# Side-chain swaps in a nanobody against a DUF7344 protein

The target is a DUF7344 domain-containing protein from the archaeon *Natrarchaeobaculum sulfurireducens*. The site is a largely helical surface with neighboring loops, and the binder is a 125-residue nanobody. All structures and binding effects here are predictions, not measurements.

Target sequence: MESDSMTEHPIVDEDGLVRATCDLESLFRLLANDRRRQVAATLEAMADDCIDLEETLTAVATANGDSKADRDDWRVEFHHVHLPLFEDVGLMEYDEHTGTVRWYHCDVLTDVLSAVDADRSAVVR

Starting nanobody: QVQLVESGGGVVQTGDSLMLSCTVSGHSFSRLNMGWFRQTPRKQREFVAAILALGGIPIYGNSVKGRFTVSRDNAKNMVYLRMNSLKPEDTAVYFCAVIRSGAAPITRADRMQYWGQGTQVTVSS

Structure prediction before any mutation:
């Protein structure tokens, strides 16, 4: 039997301080959506500073070929469905007054995203 | 071993457009995060743009946001940088780069694993 049930993985800020922990099952559940994976990969790559959320959502929508109407729907969906999921895990803190997110780092999330890259193509949605 | 060859540089006028290309030799291009940097004499390399393998998501430096577009063609092992509304301050040697796996923030030149030889872009006033 694997030891997954006893394993919690640290979620750290830019200084290496642990801000939260979560288990592997929670991370897989979070990353079971293609657009959540794309947002996570983008924020992970940018690191350090507060990141403009609208800009990130626009980049993801554009990369997926969204129409203007689909982009508006995506923004609404992100704020109501996806953002709470990221915040509940502890990977993201959103400041509605500035429109920015603070992204926290988790080594396991990085590893999972790297493994998904190997199979990802435009046809796998 | 990955080799990178940039092309498309040249001398243009203020307000012109130019497209740079980067041919990436080697295996697994579709899995690589790719970046564009530029350098003027006696200065450090400046982040211009990146394009992620996951989702093909573009990331731009503040000085080029809205004017430059990065894209990739996985079938041709090519990365492109379309530069619109060029200014004299865009004059530089432009380098294509492979971003080191797991590196962040990808805006730092010391996070790059492989570099091309560079192509000169000169924007006359």
């Amino acid at each position: 039997m694997e030891s997954d049930s006893m394993t919690e993985h640290p979620i750290v800020d830019e200084d290496g301080l642990v801000r939260a922990t979560c288990d592997l099952e929670s991370l897989f559940r979070l990353l079971a959506n293609d657009r959540r994976r794309q947002v996570a990969a983008t924020l992970e790559a940018m690191a350090d500073d507060c990141i403009d959320l609208e800009e990130t959502l626009t980049a993801v929508a554009t990369a997926n070929g969204d129409s203007k109407a689909d982009r508006d729907d995506w923004r609404v969906e992100f704020h109501h469905v996806h953002l709470p999921l990221f915040e509940d895990v502890g990977l993201m803190e959103y400041d509605e007054h500035t429109g920015t997110v603070r992204w926290y780092h988790c080594d396991v999330l990085t590893d999972v995203l790297s493994a998904v890259d190997a199979d990802r193509s435009a046809v796998v949605r | 071993q990955v080799q990178l060859v940039e092309s498309g540089g040249g001398v243009v006028q203020t307000g012109d457009s130019l497209m740079l290309s980067c041919t990436v030799s080697g295996h697994s291009f579709s899995r690589l995060n790719m970046g564009w940097f530029r350098q003027t004499p006696r200065k450090q390399r400046e982040f211009v743009a990146a394009i992620l393998a996951l989702g093909g998501i573009p990331i731009y430096g503040n000085s080029v946001k809205g004017r430059f577009t990065v894209s990739r063609d996985n079938a041709k092992n090519m990365v492109y940088l379309r530069m619109n509304s060029l200014k004299p301050e865009d004059t530089a040697v432009y380098f294509c780069a492979v971003i080191r796996s797991g590196a962040a923030p990808i805006t730092r030149a010391d996070r790059m694993q492989y570099w091309g030889q560079g192509t000169q872009v000169t924007v006359s006033s």

Numbering is sequential along each chain, not an antibody scheme. Initially, CDR2 residues L52, L54, I57 and I59 lie against the target's helices, CDR3 residue I106 forms a backbone hydrogen bond with target A45, and framework K65 makes a salt bridge with target E55. Every swap is in the binder, and each mutant is compared with the parent sequence, the best design so far.

## Mutant 1: S30→T/L54→I

If S30→T/L54→I is engineered into this binder, the target is predicted to find it a tighter partner. In CDR1, S30 has no stable contact, whereas T30 rests on target D119. In CDR2, L54 lies against target R37 and Q38, while I54 keeps Q38 and reaches the nonpolar A41, L113 and V116. Better hydrophobic burial may help, although the pose also shifts and neither swap is tested alone. Both are carried forward.

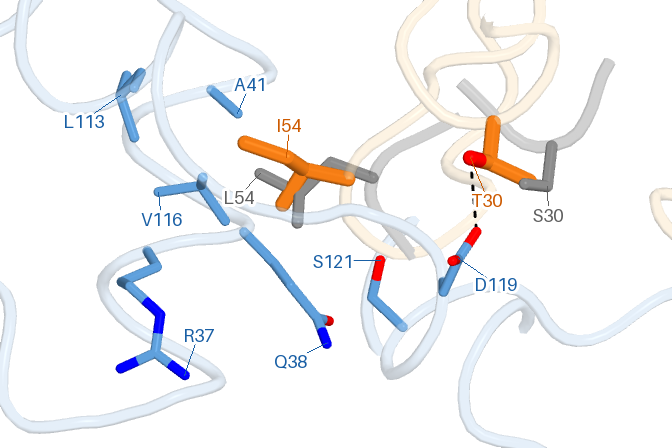
S30→T and L54→I near target Q38, A41, L113, V116 and D119, with old side chains gray, new ones orange and target residues blue. Throughout, dashed lines are the polar contacts of just the one model drawn; the discussion ignores those that don't recur across predictions.

## Mutant 2: L52→Q/I57→T

The change is L52→Q/I57→T, and the modelled hold on the target is far looser. In the parent's CDR2, L52 covers target T42 and A45, and I57 covers target Q38, A59 and V60. The mutant has no reliable docked structure, perhaps because polar groups are costly to bury on this mostly nonpolar patch. The parent stays.

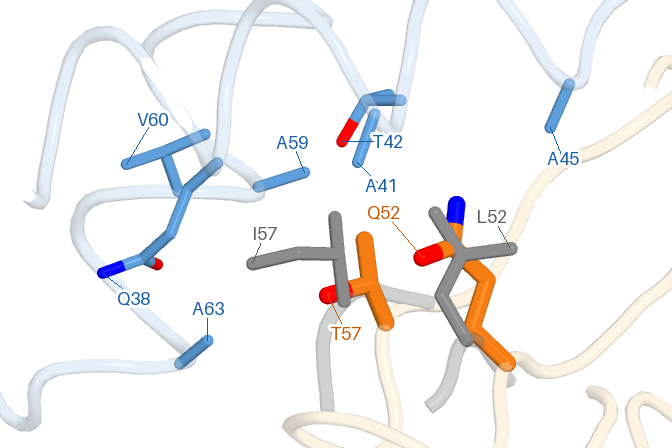
L52→Q and I57→T with target Q38, T42, A45, A59 and V60.

## Mutant 3: L52→F/P58→I

The predicted binding outcome for L52→F/P58→I, relative to the parent, is a large loss. No trustworthy binding arrangement emerges. Phenylalanine may fit poorly where leucine meets target T42 and A45. P58 only grazes target A59, but its ring could be shaping CDR2. Neither swap is kept.

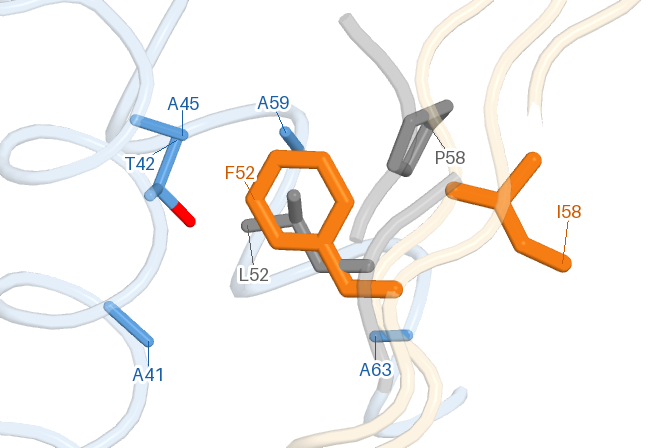
L52→F and P58→I beside target T42, A45 and A59.

## Mutant 4: P105→F/R111→F

Predicted affinity for the P105→F/R111→F variant goes down sharply. In CDR3, P105 nestles against target L17, M46 and A47, while F105 keeps only A47 and adds target H105 as the pose moves. R111 forms a salt bridge with target D15, which uncharged F111 no longer engages. Added bulk and lost charge could both matter. The parent stands.

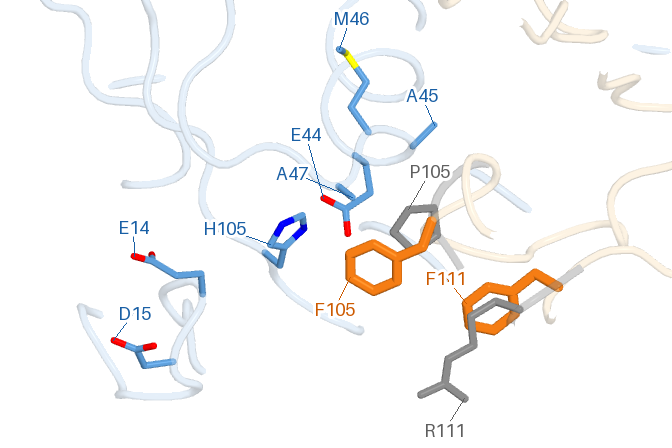
P105→F and R111→F near target D15, M46, A47 and H105.

## Mutant 5: I59→L/R111→Y

For I59→L/R111→Y, the computed call is worse. I59 sits against target M46, but L59 merely brushes T42, A45 and M46 in a shifted pose. Y111 hydrogen-bonds to target D15, probably a weaker substitute for arginine's salt bridge. Both swaps are dropped.

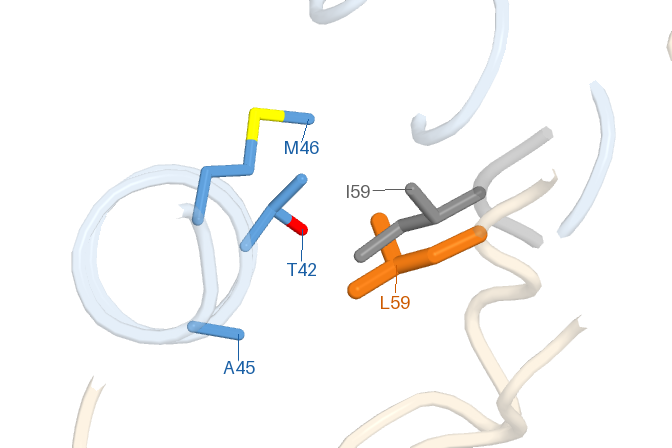
I59→L beside target T42, A45 and M46.

## Mutant 6: G102→T/I106→S

Applied to this binder, G102→T/I106→S is predicted to be strongly detrimental to binding. The parent's G102 skims target T110 and S114, while I106 meets target A45 through both packing and a backbone hydrogen bond. The mutant cannot be placed with confidence. Threonine may crowd or stiffen CDR3, and serine offers little nonpolar surface. The parent is retained.

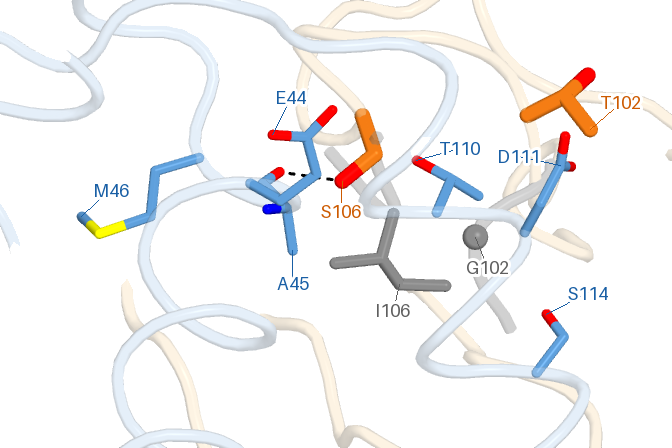
G102→T and I106→S near target A45, T110 and S114.

## Mutant 7: T107→M/R111→Y

With T107→M/R111→Y built in, the target is expected to find the binder a looser partner. T107 hydrogen-bonds to the backbone of target A47, whereas M107, lacking a hydroxyl, leans on target M46 instead. Y111 gives up the salt bridge to target D15 and this time finds no lasting contact. The new packing apparently does not repay the polar losses, and the parent stays.

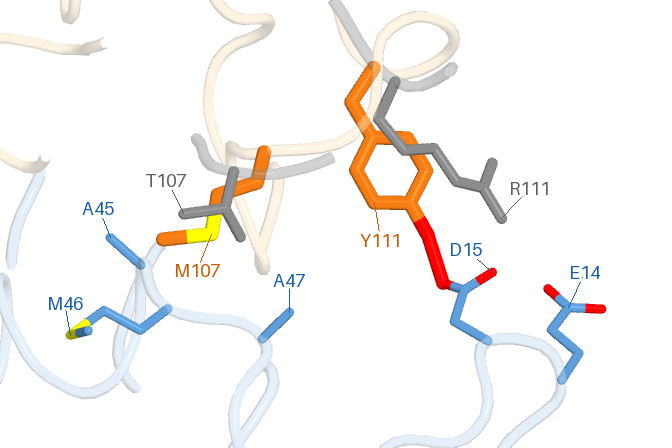
T107→M and R111→Y with target D15, M46 and A47.

## Mutant 8: G55→S/G102→A

The change is G55→S/G102→A, and the predicted hold is much looser. G55 lightly touches target Q38, A63 and S121, as G102 does target T110 and S114. Small as the additions are, no dependable pose results. One or both loops may need glycine's backbone freedom or lack room for a side chain. Neither swap is kept.

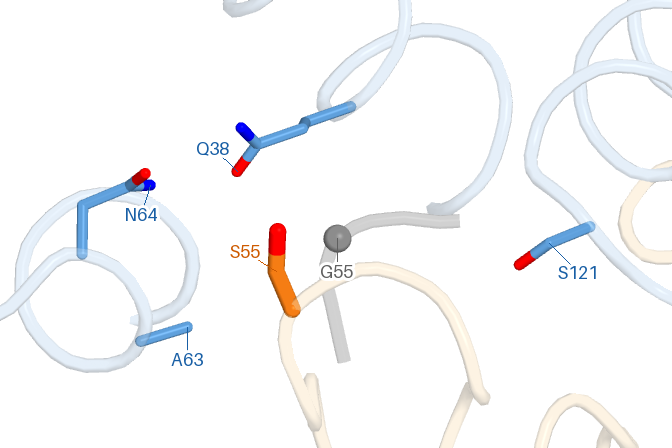
G55→S near target Q38, A63 and S121.

## Mutant 9: A53→V/I106→L

Against the parent, the computed binding outcome for A53→V/I106→L is a large loss. CDR2 position 53 stays peripheral, grazing target D117 and S121 rather than A118 and S121. L106 preserves isoleucine's packing and backbone bond with target A45. These local contacts do not explain the result, though the pose shifts and binder T107 loses its bond to target A47. The parent stands.

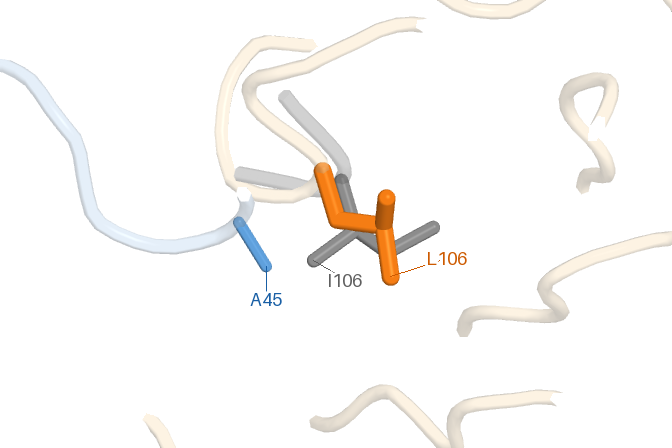
I106→L beside target A45.

## Mutant 10: G55→E/R108→F

Predicted affinity for G55→E/R108→F falls steeply. Unlike the glycine, E55 packs against target Q38 and forms a salt bridge with target R120, but it also approaches the like-charged target D34. In CDR3, F108 keeps arginine's contact with target A47 while losing its salt bridge and hydrogen bond to target D15. The pose moves, pulling binder L52 off target T42 and A45. The new ion pair seems insufficient compensation, and both swaps are dropped.

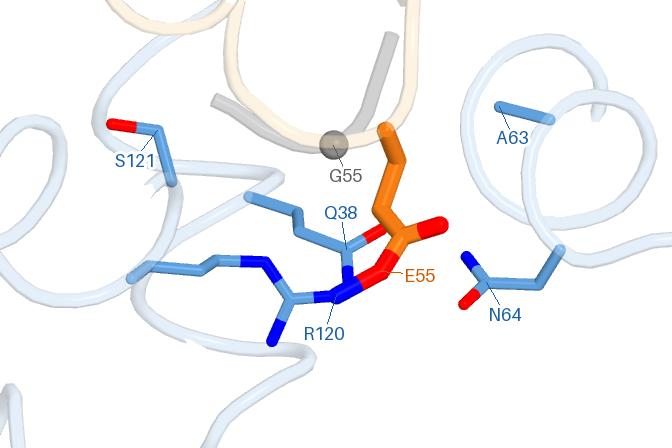
G55→E near target Q38, A63 and R120.

## Mutant 11: S101→A/I106→P

For S101→A/I106→P, the modelled call is far worse. In CDR3, S101 only brushes target L113 and S114, while A101 gains a backbone hydrogen bond to S114 in an altered pose. P106 still touches target A45 but loses isoleucine's backbone bond to it, plausibly because proline has no amide hydrogen to donate. The parent is retained.

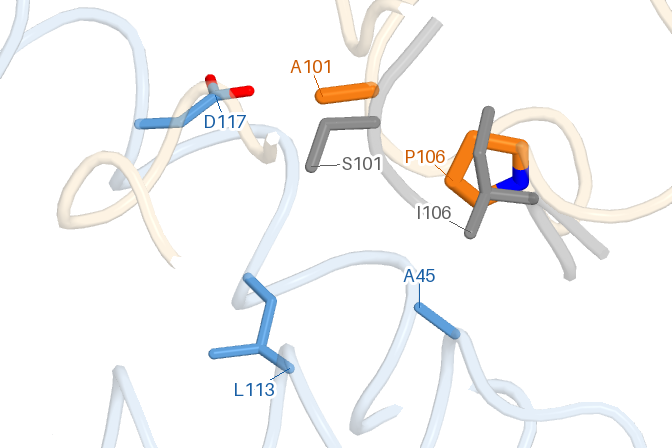
S101→A and I106→P with target A45, L113 and D117.

## Mutant 12: I57→V/P105→A

Applied to the parent, I57→V/P105→A is predicted to benefit binding. V57 keeps isoleucine's contacts with target Q38, A59 and V60 and adds T42. Unlike the threonine of mutant 2, it stays nonpolar. A105 gives up proline's packing on target L17 and M46, keeps A47, and forms backbone hydrogen bonds with target E44 and A45. Alanine frees an amide hydrogen without the bulk of mutant 4's phenylalanine, which may let CDR3 settle closer. Binder R100 also gains a salt bridge to target D111. The pair shares the credit and enters the parent sequence.

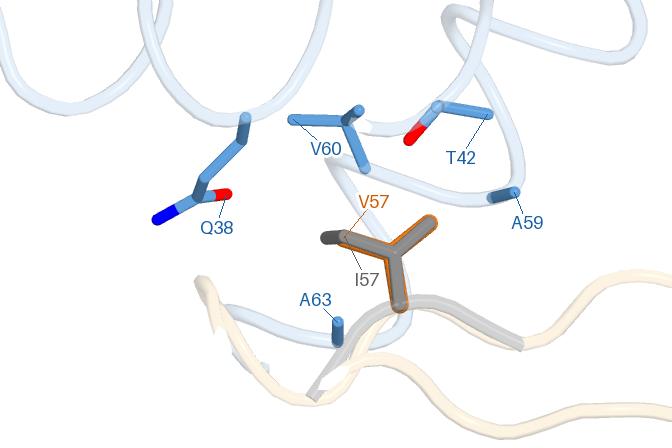
I57→V among target Q38, T42, A59 and V60.

## Mutant 13: G56→K/A103→S

If G56→K/A103→S is introduced, the target is predicted to find the binder a tighter partner. CDR2 position 56 just skims target A63 before and after, and CDR3 position 103 likewise stays in light contact with target E44, A45 and T110. The contacts do not explain the gain, though added positive charge might suit this acidic target. Both swaps are carried forward.

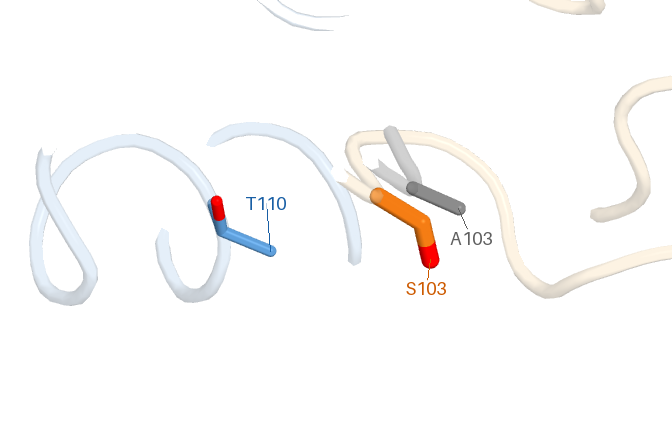
A103→S beside target T110.

## Mutant 14: L52→T/R108→E

The change is L52→T/R108→E, and the computed hold is far looser. L52 now packs against target A41 and T42, which the shorter threonine hardly reaches. E108 loses arginine's hydrogen bond to the backbone of target D15 and most of its contact with A47, and an acid probably suits this acidic neighborhood poorly. Binder G102 also loses its backbone bond to target T110. The parent stays.

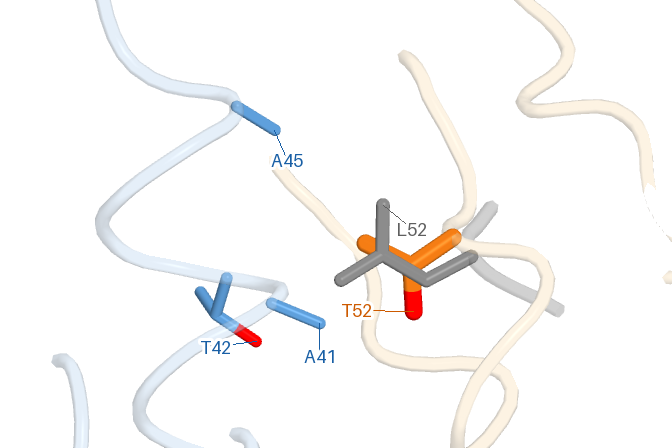
L52→T near target A41, T42 and A45.

## Mutant 15: L52→I/T107→H

The predicted binding outcome for L52→I/T107→H, compared with the parent, is a loss. I52 keeps target A41 but not T42, suggesting that leucine's shape matters as well as its hydrophobicity. H107 trades threonine's hydrogen bonds with the backbone of target A45 and A47 for one to target D48, and binder A105 loses its bond to target E44. Neither swap is kept.

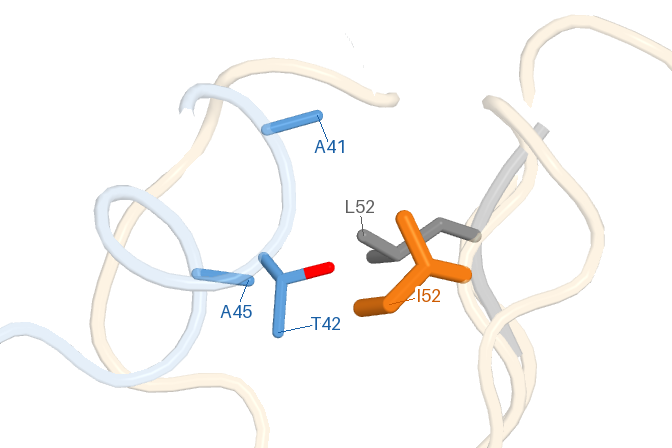
L52→I near target A41, T42 and A45.

## Mutant 16: T30→S/P58→A

Predicted affinity for T30→S/P58→A goes down. T30 hydrogen-bonds to target D117 and rests on D119, while serine makes no persistent contact, so threonine's methyl may help seat its hydroxyl. P58 grazes target A59 and A63, and A58 only A59. A more flexible CDR2 could also contribute. The parent stands.

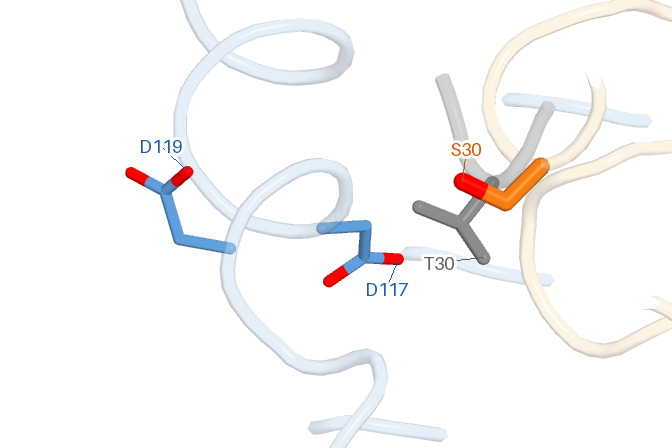
T30→S beside target D117 and D119.

## The resulting design

The best design is mutant 13, carrying S30→T/L54→I/G56→K/I57→V/A103→S/P105→A. It is predicted to bind far better than the starting nanobody, and its interface is modelled with confidence.

Final sequence: QVQLVESGGGVVQTGDSLMLSCTVSGHSFTRLNMGWFRQTPRKQREFVAAILAIGKVPIYGNSVKGRFTVSRDNAKNMVYLRMNSLKPEDTAVYFCAVIRSGSAAITRADRMQYWGQGTQVTVSS

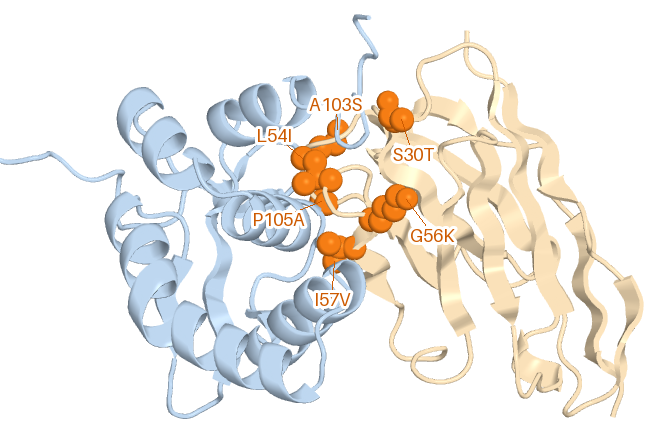
The whole final complex, with the target pale blue, the binder pale orange and side chains that differ from the start as orange spheres.

## What this target wants from a binder

Because the swaps come in pairs, single-position preferences are inferences. In CDR2, the predictions favor aliphatic side chains of particular shapes: L52 on target A41 and T42, I54 on target R37, Q38, A41 and L113, V57 on target T42, A59 and V60, and I59 on target T42 and M46.

In CDR3, they favor backbone hydrogen bonds from A105, I106 and T107 to target E44 and A45, with threonine also bonding to target A47. Around the edge, the target's acidic residues are met by binder R108 and R111 at D15, T30 at D117 and D119, N74 at D119, and K65 at E55.

The predictions argue against replacing L52, P58 or I106, adding side chains at G55 or G102, placing a polar group at 57 or bulk at 105 or 107, and removing the arginines at 108 and 111.